# Mutational analysis of a minibinder against a Nocardia cofilin family protein

The site on this Nocardia cofilin family protein mixes nonpolar and charged side chains in a helical patch, with largely basic loops nearby. A binder has to cover the nonpolar groups without cutting the charged ones off from water or a partner. All structures and binding outcomes here are computed, not measured.

Target sequence: MDNYSALWGRAAAYLWYGRPTEYAIVELSRHKNIPKLSTVSGDYDTFRGQLPKSDCRWALCLFTDELADGGSRGKFCFVSWLPEDAPAETAVRYRFHQAEHFDSLWKAVDEGFQHVAKTVAKIAARSYDDLAYKAVLDEVNRQIES

Starting minibinder, 94 residues: MRLELIDKAIKIIREESKGGLGPYDASAIAAALELANSKPESEEEFEKKFEEKAEEFVKDVKEAAKEEGEPELTDEEKEKLKKLMKKAAKELRQ

Computed backbone of the complex, before any changes:
């Protein structure tokens, strides 16, 4: 068992059972690869506004479709927030550790949400404009292809 | 910051990780970016800036460890991190 699947599984569960108003943000410790999970409640613009202008974060979003049969399909999106104003040394750390965390998230979704979500989309953002709602949703749909 | 330097630092971290990556190793290599980007004009200037940056880094790690309730680095661990930082700074210079 890797060290991060429990954290990302909790994030995914929080979003699924709190949809459509919940988001997760993950912050690394200052020098080590120790993640800290926090959550944001509100609309998408509230979530986006919680991302710091001059520091890095990872985040998890969930977009859902309601199916004609009454079921729901989940579209999880991993967000890599490495803004232009962040210190380069911080961006290096987030970028280096990203694959390990994304893989843990993917496994957690596959194990716990496979019946409603087939995969996880990944978005890289360097400015708030990169996270415009329509653009993110379009890219998530492109990556997941129902 | 230029994406080329970020990618180059990641490659150095990846290479160092082949022998096992310590908990602060990625941070030490990332910290070397600032020194490399300062473009010292001589070996003497590089050594001066390195000593300054290395002491700053070790001090910041000590502060973070205290805030997080972690044990302090031993002198041996500090020297290993400084050597790693210096190696990375030399590789990141152009």
């Amino acid at each position: 068992m890797d060290n991060y699947s429990a954290l990302w599984g909790r994030a995914a569960a929080y979003l699924w059972y709190g949809r459509p108003t919940e988001y997760a943000i993950v912050e690394l410790s200052r020098h080590k690869n120790i993640p800290k999970l926090s959550t944001v409640s509100g609309d998408y613009d509230t979530f986006r506004g919680q991302l710091p202008k001059s520091d890095c974060r990872w985040a998890l979003c969930l977009f859902t479709d309601e199916l004609a049969d009454g079921g729901s399909r989940g579209k999880f999106c991993f967000v890599s927030w490495l803004p232009e104003d962040a210190p380069a040394e911080t961006a290096v750390r987030y970028r280096f550790h990203q694959a390990e965390h994304f893989d843990s998230l993917w496994k957690a979704v596959d194990e716990g949400f496979q019946h409603v979500a087939k995969t996880v989309a990944k978005i890289a953002a360097r400015s708030y404009d990169d996270l415009a709602y329509k653009a993110v949703l379009d890219e998530v749909n492109r990556q997941i292809e129902s | 910051m230029r994406l080329e330097l970020i990618d180059k630092a990641i490659k150095i971290i990846r290479e160092e990780s082949k022998g096992g990556l310590g908990p602060y190793d990625a941070s030490a290599i990332a910290a070397a970016l600032e020194l490399a980007n300062s473009k010292p004009e001589s070996e003497e200037e590089f050594e001066k800036k390195f000593e300054e940056k290395a002491e700053e880094f070790v001090k910041d790690v000590k502060e973070a460890a205290k805030e997080e309730g972690e044990p302090e680095l031993t002198d041996e661990e500090k020297e290993k991190l400084k050597k790693l930082m210096k190696k990375a700074a030399k590789e990141l210079r152009q």

At the start, binder helices 1 and 2 lie against the target helix bearing Val92, Arg95 and Phe96, while helices 2 and 3 meet the target loop of Arg30, His31 and Lys32. Every mutation is in the binder. Each design is built on and compared with the working design, the best so far.

Design 1. Leucine in place of Ile10, lysine in place of Leu21 and arginine in place of Val61 alter contacts with target Arg95 and Phe96, Phe96, and His31, respectively. Computed binding falls sharply. No reliable complex emerges, so the cause is uncertain, though two nonpolar contacts give way to positive charges facing an already basic site.

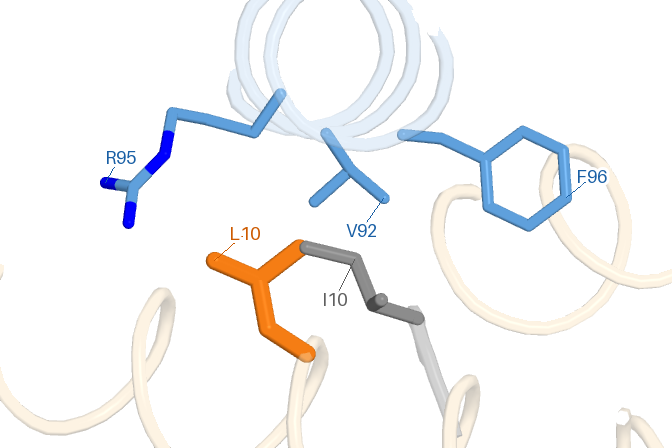
Leucine in place of Ile10 near target Val92, Arg95 and Phe96, with the old side chain gray, the new one orange and target residues blue. Each close-up shows one of several predicted models, with close polar atoms joined by dashes; the text counts only contacts that most of the models share.

Design 2. This design has lysine in place of Arg14, valine in place of Leu21 and leucine in place of Ala26. Leu21 rests on target Phe96, Arg14 grazes it, and Ala26 just reaches Phe96 and His97. The calculation favors the set, which becomes the working design. The binder shifts, all three new residues meet Phe96, and Leu26 also touches target Arg93. Binder Leu3 and Ile6 gain target Arg95, while Ile13 leaves Phe96. Better enclosure of the aromatic ring may explain the gain, but no single mutation can be credited.

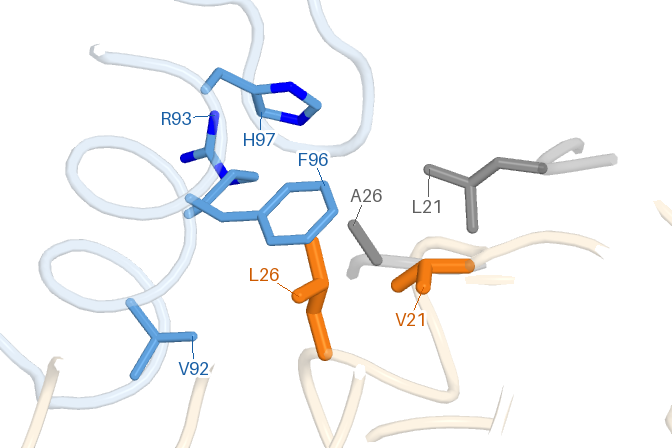
Leucine in place of Ala26 and valine in place of Leu21, with target Val92, Arg93, Phe96 and His97.

Design 3. Isoleucine in place of Val21 and threonine in place of Leu26 change two neighbors of target Phe96, and arginine in place of Ala64 changes one of His31. The result is inferior by the score. All three keep those partners, but position 26 loses target Arg93. Threonine offers less nonpolar surface and arginine brings charge toward a basic loop, either of which could be costly.

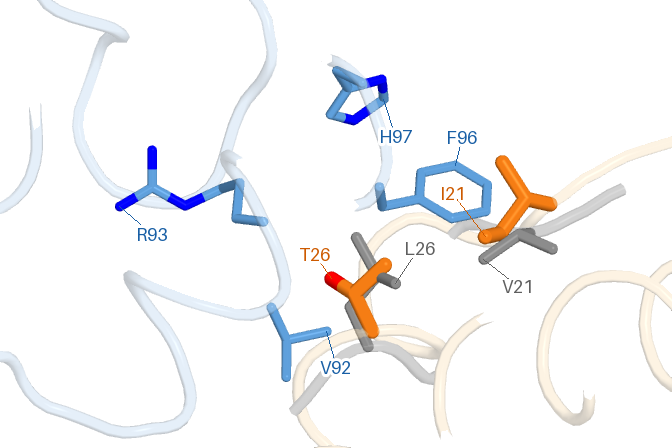
Threonine in place of Leu26 and isoleucine in place of Val21, with target Val92, Arg93, Phe96 and His97.

Design 4. The only mutation is leucine in place of Ala64, which sits in helix 3 against target His31. It is predicted to be advantageous and is carried forward. Leu64 keeps the contact, and binder Pro23 and Tyr24 now join it, although Glu67 loses its hydrogen bond to His31. The larger side chain probably completes a snug nonpolar wall around the histidine ring.

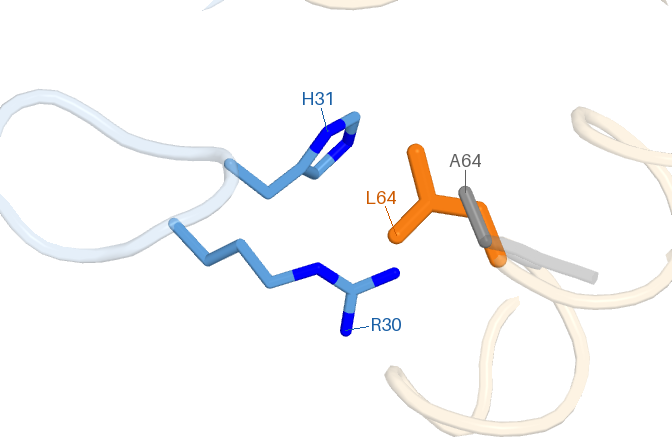
Leucine in place of Ala64, beside target Arg30 and His31.

Design 5. Isoleucine in place of Leu3 reshapes a helix 1 contact with target Arg95. Computed binding is essentially unchanged, and the working design stays. Ile3 also touches Arg95, suggesting that either isomer can lie along the arginine's hydrocarbon stem.

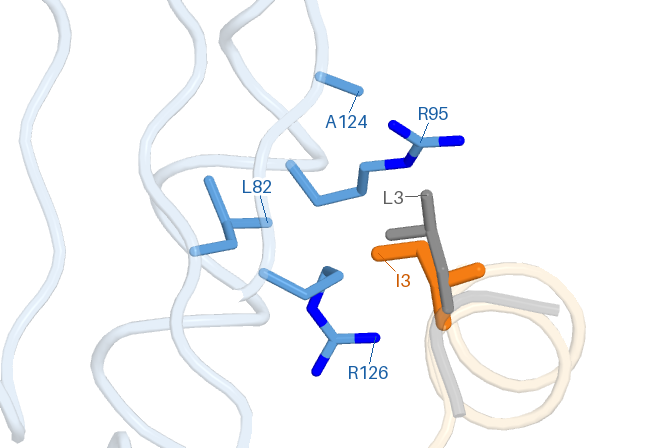
Isoleucine in place of Leu3, with target Leu82, Arg95, Ala124 and Arg126.

Design 6. Proline in place of Met1 and serine in place of Arg2 accompany alanine in place of Leu64. Met1 touches target Ala88 and makes a backbone hydrogen bond to Arg126, Arg2 brushes Arg126, and Leu64 lies on His31. The combination is expected to hurt. Pro1 keeps the bond but loses Ala88, and binder Ala64, Pro23 and Tyr24 no longer hold His31. Reversing the mutation of design 4 likely accounts for part of the loss.

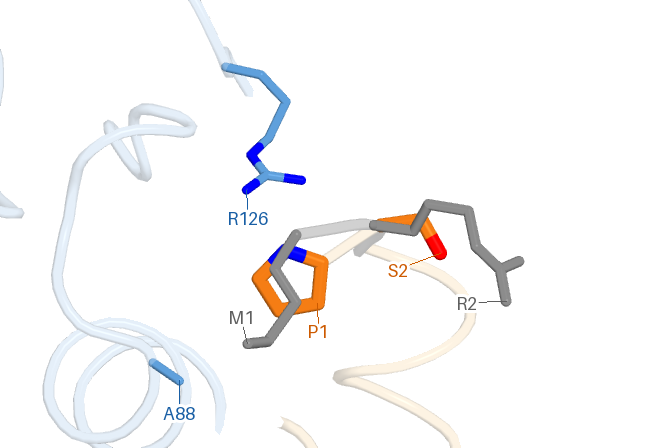
Proline in place of Met1 and serine in place of Arg2, near target Ala88 and Arg126.

Design 7. Proline in place of Met1, the neighbor of target Ala88 and Arg126, now comes with valine in place of Leu33 and asparagine in place of Asp60. Leu33 only skims target Val92, and Asp60 has no lasting partner. The set is predicted to be tolerated, without gain, and is not kept. Pro1 retains only a faint contact with Arg126, but binder Arg2 now touches target Glu84 and hydrogen-bonds to the backbone of Pro83 and Ala86, which may compensate.

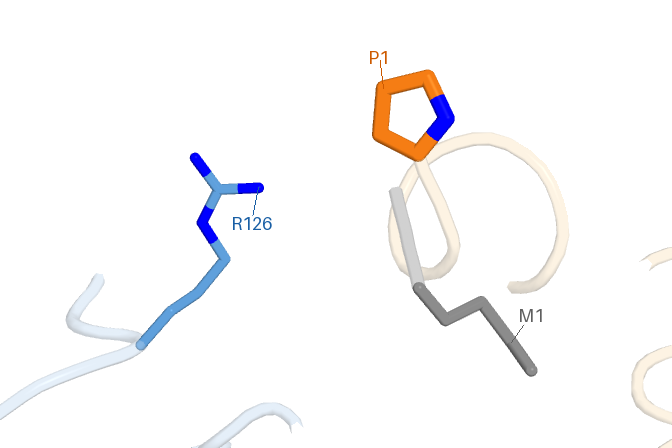
Proline in place of Met1 near target Arg126, with the old binder laid onto the new pose.

Design 8. Glutamine in place of Asp7 and arginine in place of Glu67 replace salt-bridge partners of target Arg95 and Arg30, respectively, and leucine in place of Ile10 alters a contact with Arg95 and Phe96. The calculation disfavors this design. Leu10 keeps both partners, but both salt bridges vanish. Their loss seems to outweigh new hydrogen bonds from helix 2 to target Arg93.

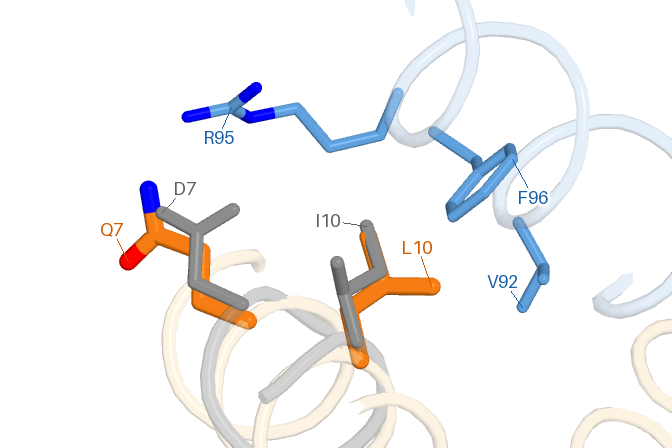
Leucine in place of Ile10 and glutamine in place of Asp7, with target Val92, Arg95 and Phe96.

Design 9. Tryptophan in place of Leu3 enlarges a side chain resting on target Arg95. Computed binding goes down. The ring lies instead against target Leu82, Ala124, Ala125 and Arg126, while binder Ile10 loses Arg95 and Leu26 loses Val92. Accommodating the bulk apparently loosens the central packing.

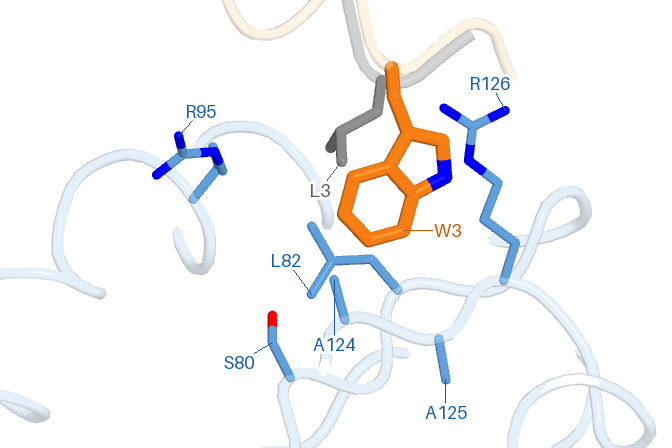
Tryptophan in place of Leu3, among target Ser80, Leu82, Arg95, Ala124, Ala125 and Arg126.

Design 10. Glutamate in place of Ile29 changes a helix 2 residue that only grazes target Val92. The mutation is predicted to be severely damaging. Glu29 finds no steady partner, and binder Leu26 loses Val92. These small contact changes hardly explain so large an effect; the charge may be partly buried or may disturb the binder's own packing.

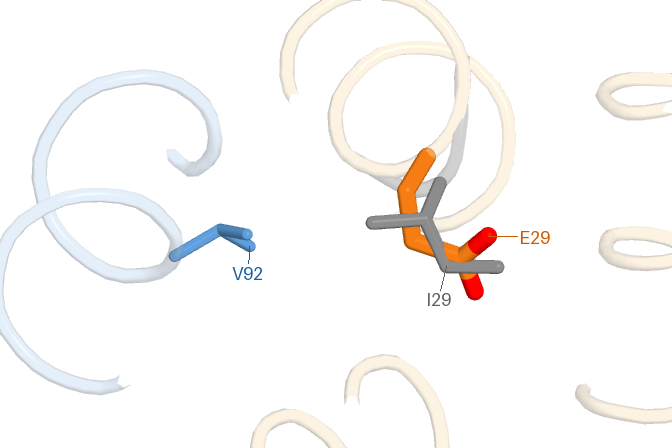
Glutamate in place of Ile29, near target Val92.

Design 11. The mutations are lysine in place of Leu3, alanine in place of Asp25 and proline in place of Glu68. Leu3 touches target Arg95, Glu68 touches His31, and Asp25 makes no regular contact. The design is far inferior by the score. No dependable binding mode is found, so repulsion between Lys3 and nearby target arginines, or distortion of helix 3 by proline, remains conjecture.

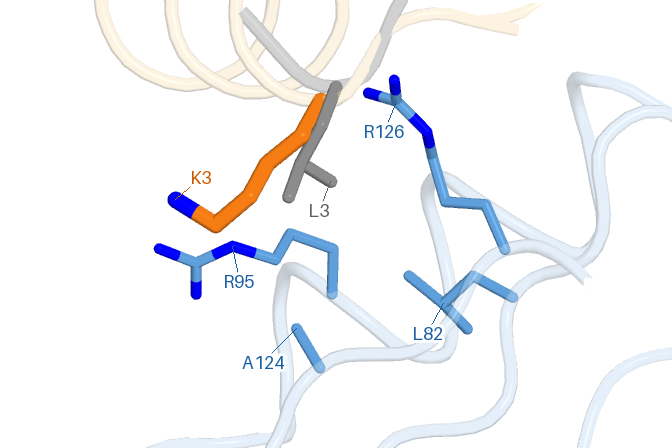
Lysine in place of Leu3, with target Leu82, Arg95, Ala124 and Arg126.

Design 12. Proline in place of both Val21 and Leu26 is combined with alanine in place of Leu64. Val21 meets target Phe96, Leu26 meets Val92 and Phe96, and Leu64 meets His31. The calculation strongly disfavors them. The binder moves, and although both prolines touch Phe96, position 26 loses Val92 and Ala64 scarcely reaches the loop. Proline lacks the amide hydrogen used in helical bonding, so Pro26 may also strain helix 2.

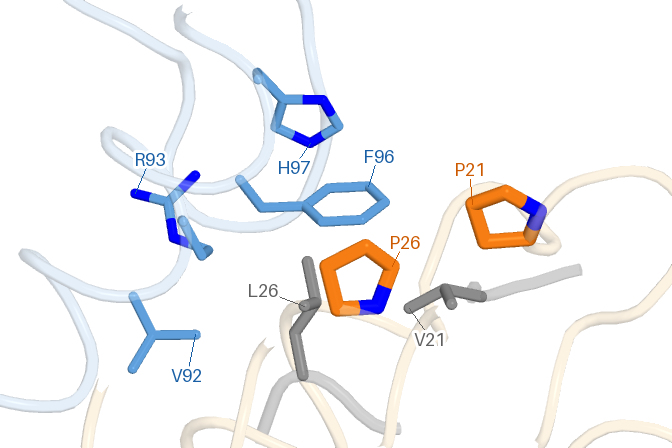
Proline in place of Leu26 and Val21, with target Val92, Arg93, Phe96 and His97.

Design 13. Glycine in place of Leu3 removes a side chain lying along target Arg95. This is expected to hurt. Gly3 only brushes target Arg126, and binder Met1 leaves Ala88. Together with designs 5 and 9, this suggests that position 3 needs a medium-sized nonpolar group.

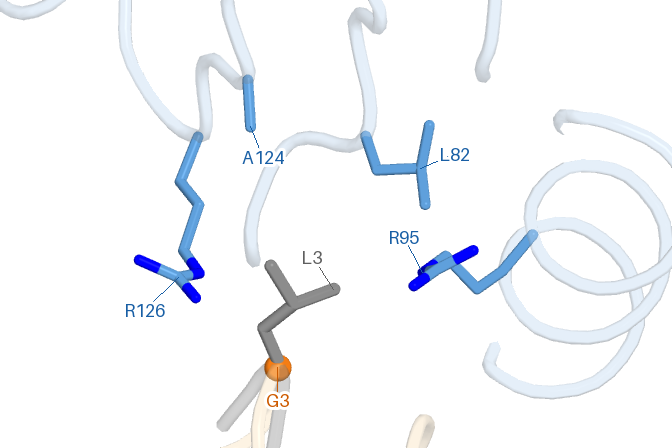
Glycine in place of Leu3, with target Leu82, Arg95, Ala124 and Arg126.

Design 14. This design carries valine in place of Ile10, phenylalanine in place of Tyr24 and valine in place of Leu33. Ile10 contacts target Arg95 and Phe96, Tyr24 contacts His31, and Leu33 skims Val92. Computed binding drops steeply. Val10 and Phe24 keep their partners and Val33 reaches target Ala88, but binder Leu3, Pro23 and Leu26 each lose a contact. Smaller side chains may loosen the fit, although the contacts leave the size of the drop unexplained.

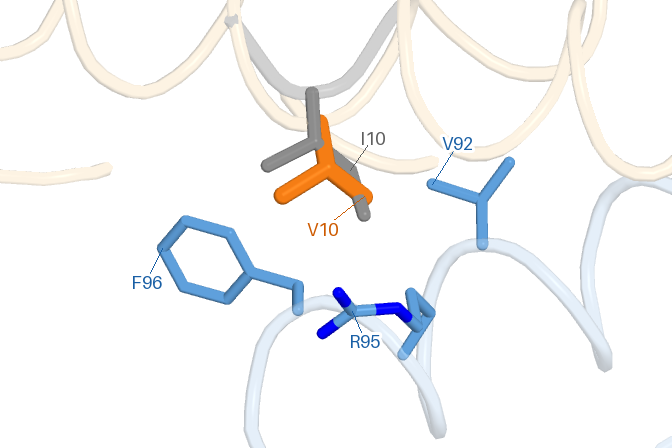
Valine in place of Ile10, with target Val92, Arg95 and Phe96.

Design 15. Tyrosine in place of Leu64 sets a phenol ring at a position touching target His31. The mutation is predicted to be damaging. Tyr64 keeps His31 and hydrogen-bonds to the backbone of target Arg30, but binder Pro23 and Glu68 lose His31, and Leu26 loses Val92. Satisfying the hydroxyl may pull the interface out of register.

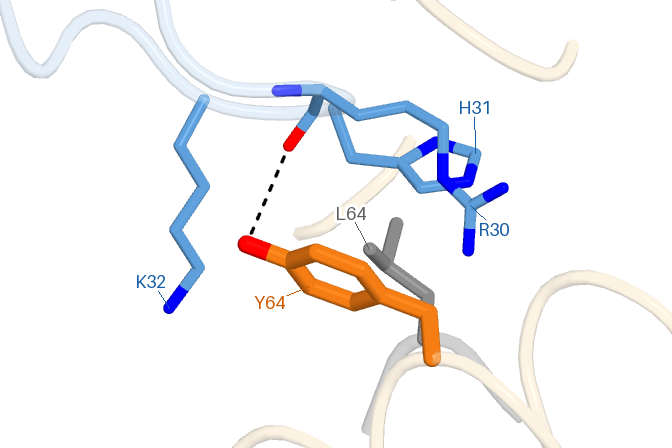
Tyrosine in place of Leu64 near target Arg30, His31 and Lys32, with the old binder laid onto the new pose.

Design 16. Asparagine in place of Tyr24, phenylalanine in place of Leu64 and aspartate in place of Glu68 change three residues that all touch target His31. The result is superior by the score and becomes the working design. Asn24 hydrogen-bonds to His31, Phe64 lies against Arg30 and His31, and Asp68 meets target Lys32. Unlike tyrosine, phenylalanine has no hydroxyl to satisfy, and the smaller neighbors may make room for it, but the individual contributions are unresolved.

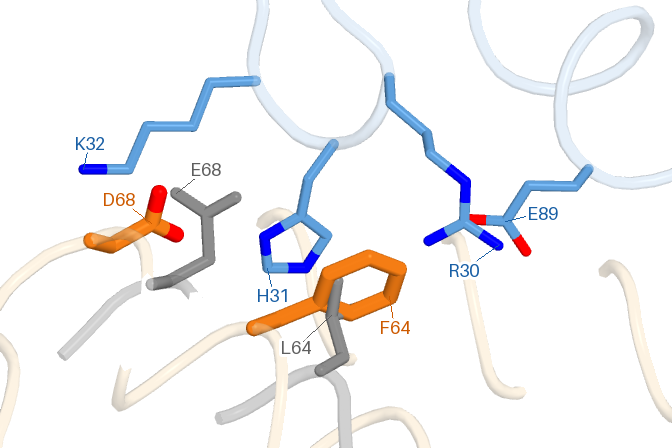
Phenylalanine in place of Leu64 and aspartate in place of Glu68, with target Arg30, His31, Lys32 and Glu89.

Design 17. The mutations are glutamine in place of Ile6, aspartate in place of Ile10 and arginine in place of Asn24. The isoleucines together cover target Val92, Arg95 and Phe96, and Asn24 bonds to His31. The set is expected to hurt badly. No credible complex results, plausibly because polar groups replace the nonpolar face of helix 1 while a positive charge approaches the basic loop.

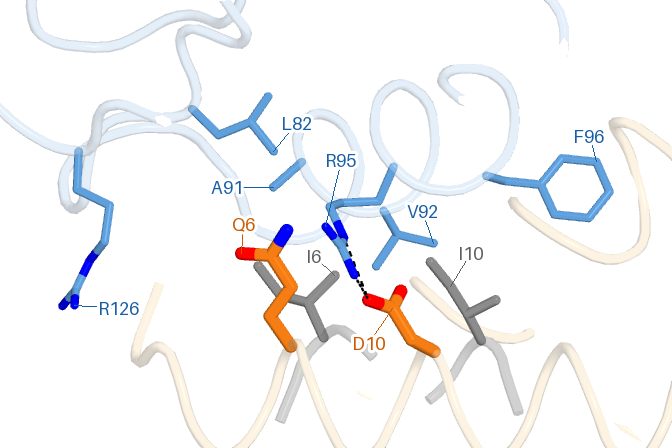
Glutamine in place of Ile6 and aspartate in place of Ile10, with target Leu82, Ala91, Val92, Arg95, Phe96 and Arg126.

Design 18. Isoleucine in place of Leu3, the neighbor of target Arg95, is tested on the current working design. The calculation shows no clear preference, and leucine stays. Ile3 keeps Arg95, consistent with the two isomers filling similar space, and binder Ser27 gains a hydrogen bond to target Arg93 without evident benefit.

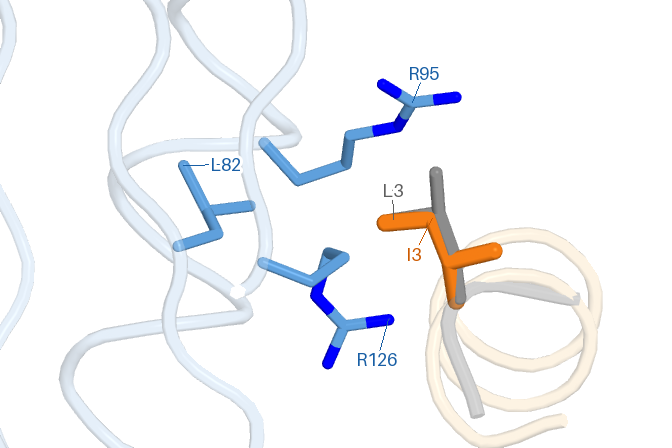
Isoleucine in place of Leu3, with target Leu82, Arg95 and Arg126.

Design 16 is the best overall, with a confidently modelled interface and far better computed binding than the start. It differs from the starting binder by Lys14, Val21, Asn24, Leu26, Phe64 and Asp68.

Final sequence: MRLELIDKAIKIIKEESKGGVGPNDLSAIAAALELANSKPESEEEFEKKFEEKAEEFVKDVKEFAKEDGEPELTDEEKEKLKKLMKKAAKELRQ

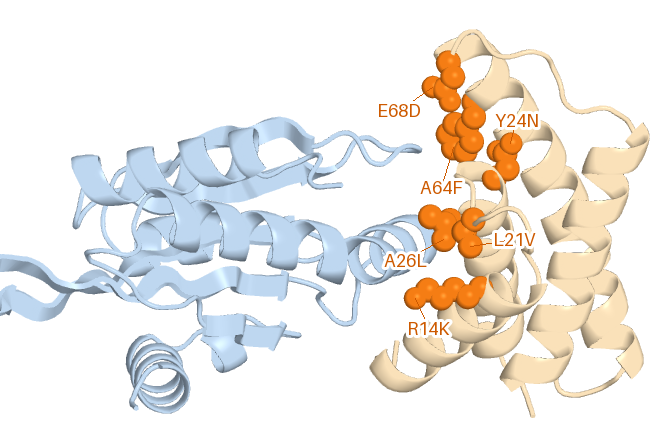
The final complex, with the target pale blue, the binder pale orange and side chains that differ from the start as orange spheres.

The predictions favor nonpolar cover for target Val92, Phe96 and the stem of Arg95, supplied by binder Ile6, Ile10, Val21 and Leu26, with Lys14 alongside and leucine or isoleucine at position 3. At target His31, they favor leucine over alanine or tyrosine at binder position 64, and favor most the combination of Phe64, a hydrogen-bonding Asn24 and Asp68. Acidic residues suit the basic rim, where binder Asp7 pairs with target Arg95 and Glu70 with Lys32.

The calculations argue against glycine or tryptophan at binder position 3 and glutamate at 29. On weaker evidence, drawn from combined mutations, they also disfavor polar replacements at 6 and 10, proline at 26 or 68, and added positive charge facing the target's basic loop.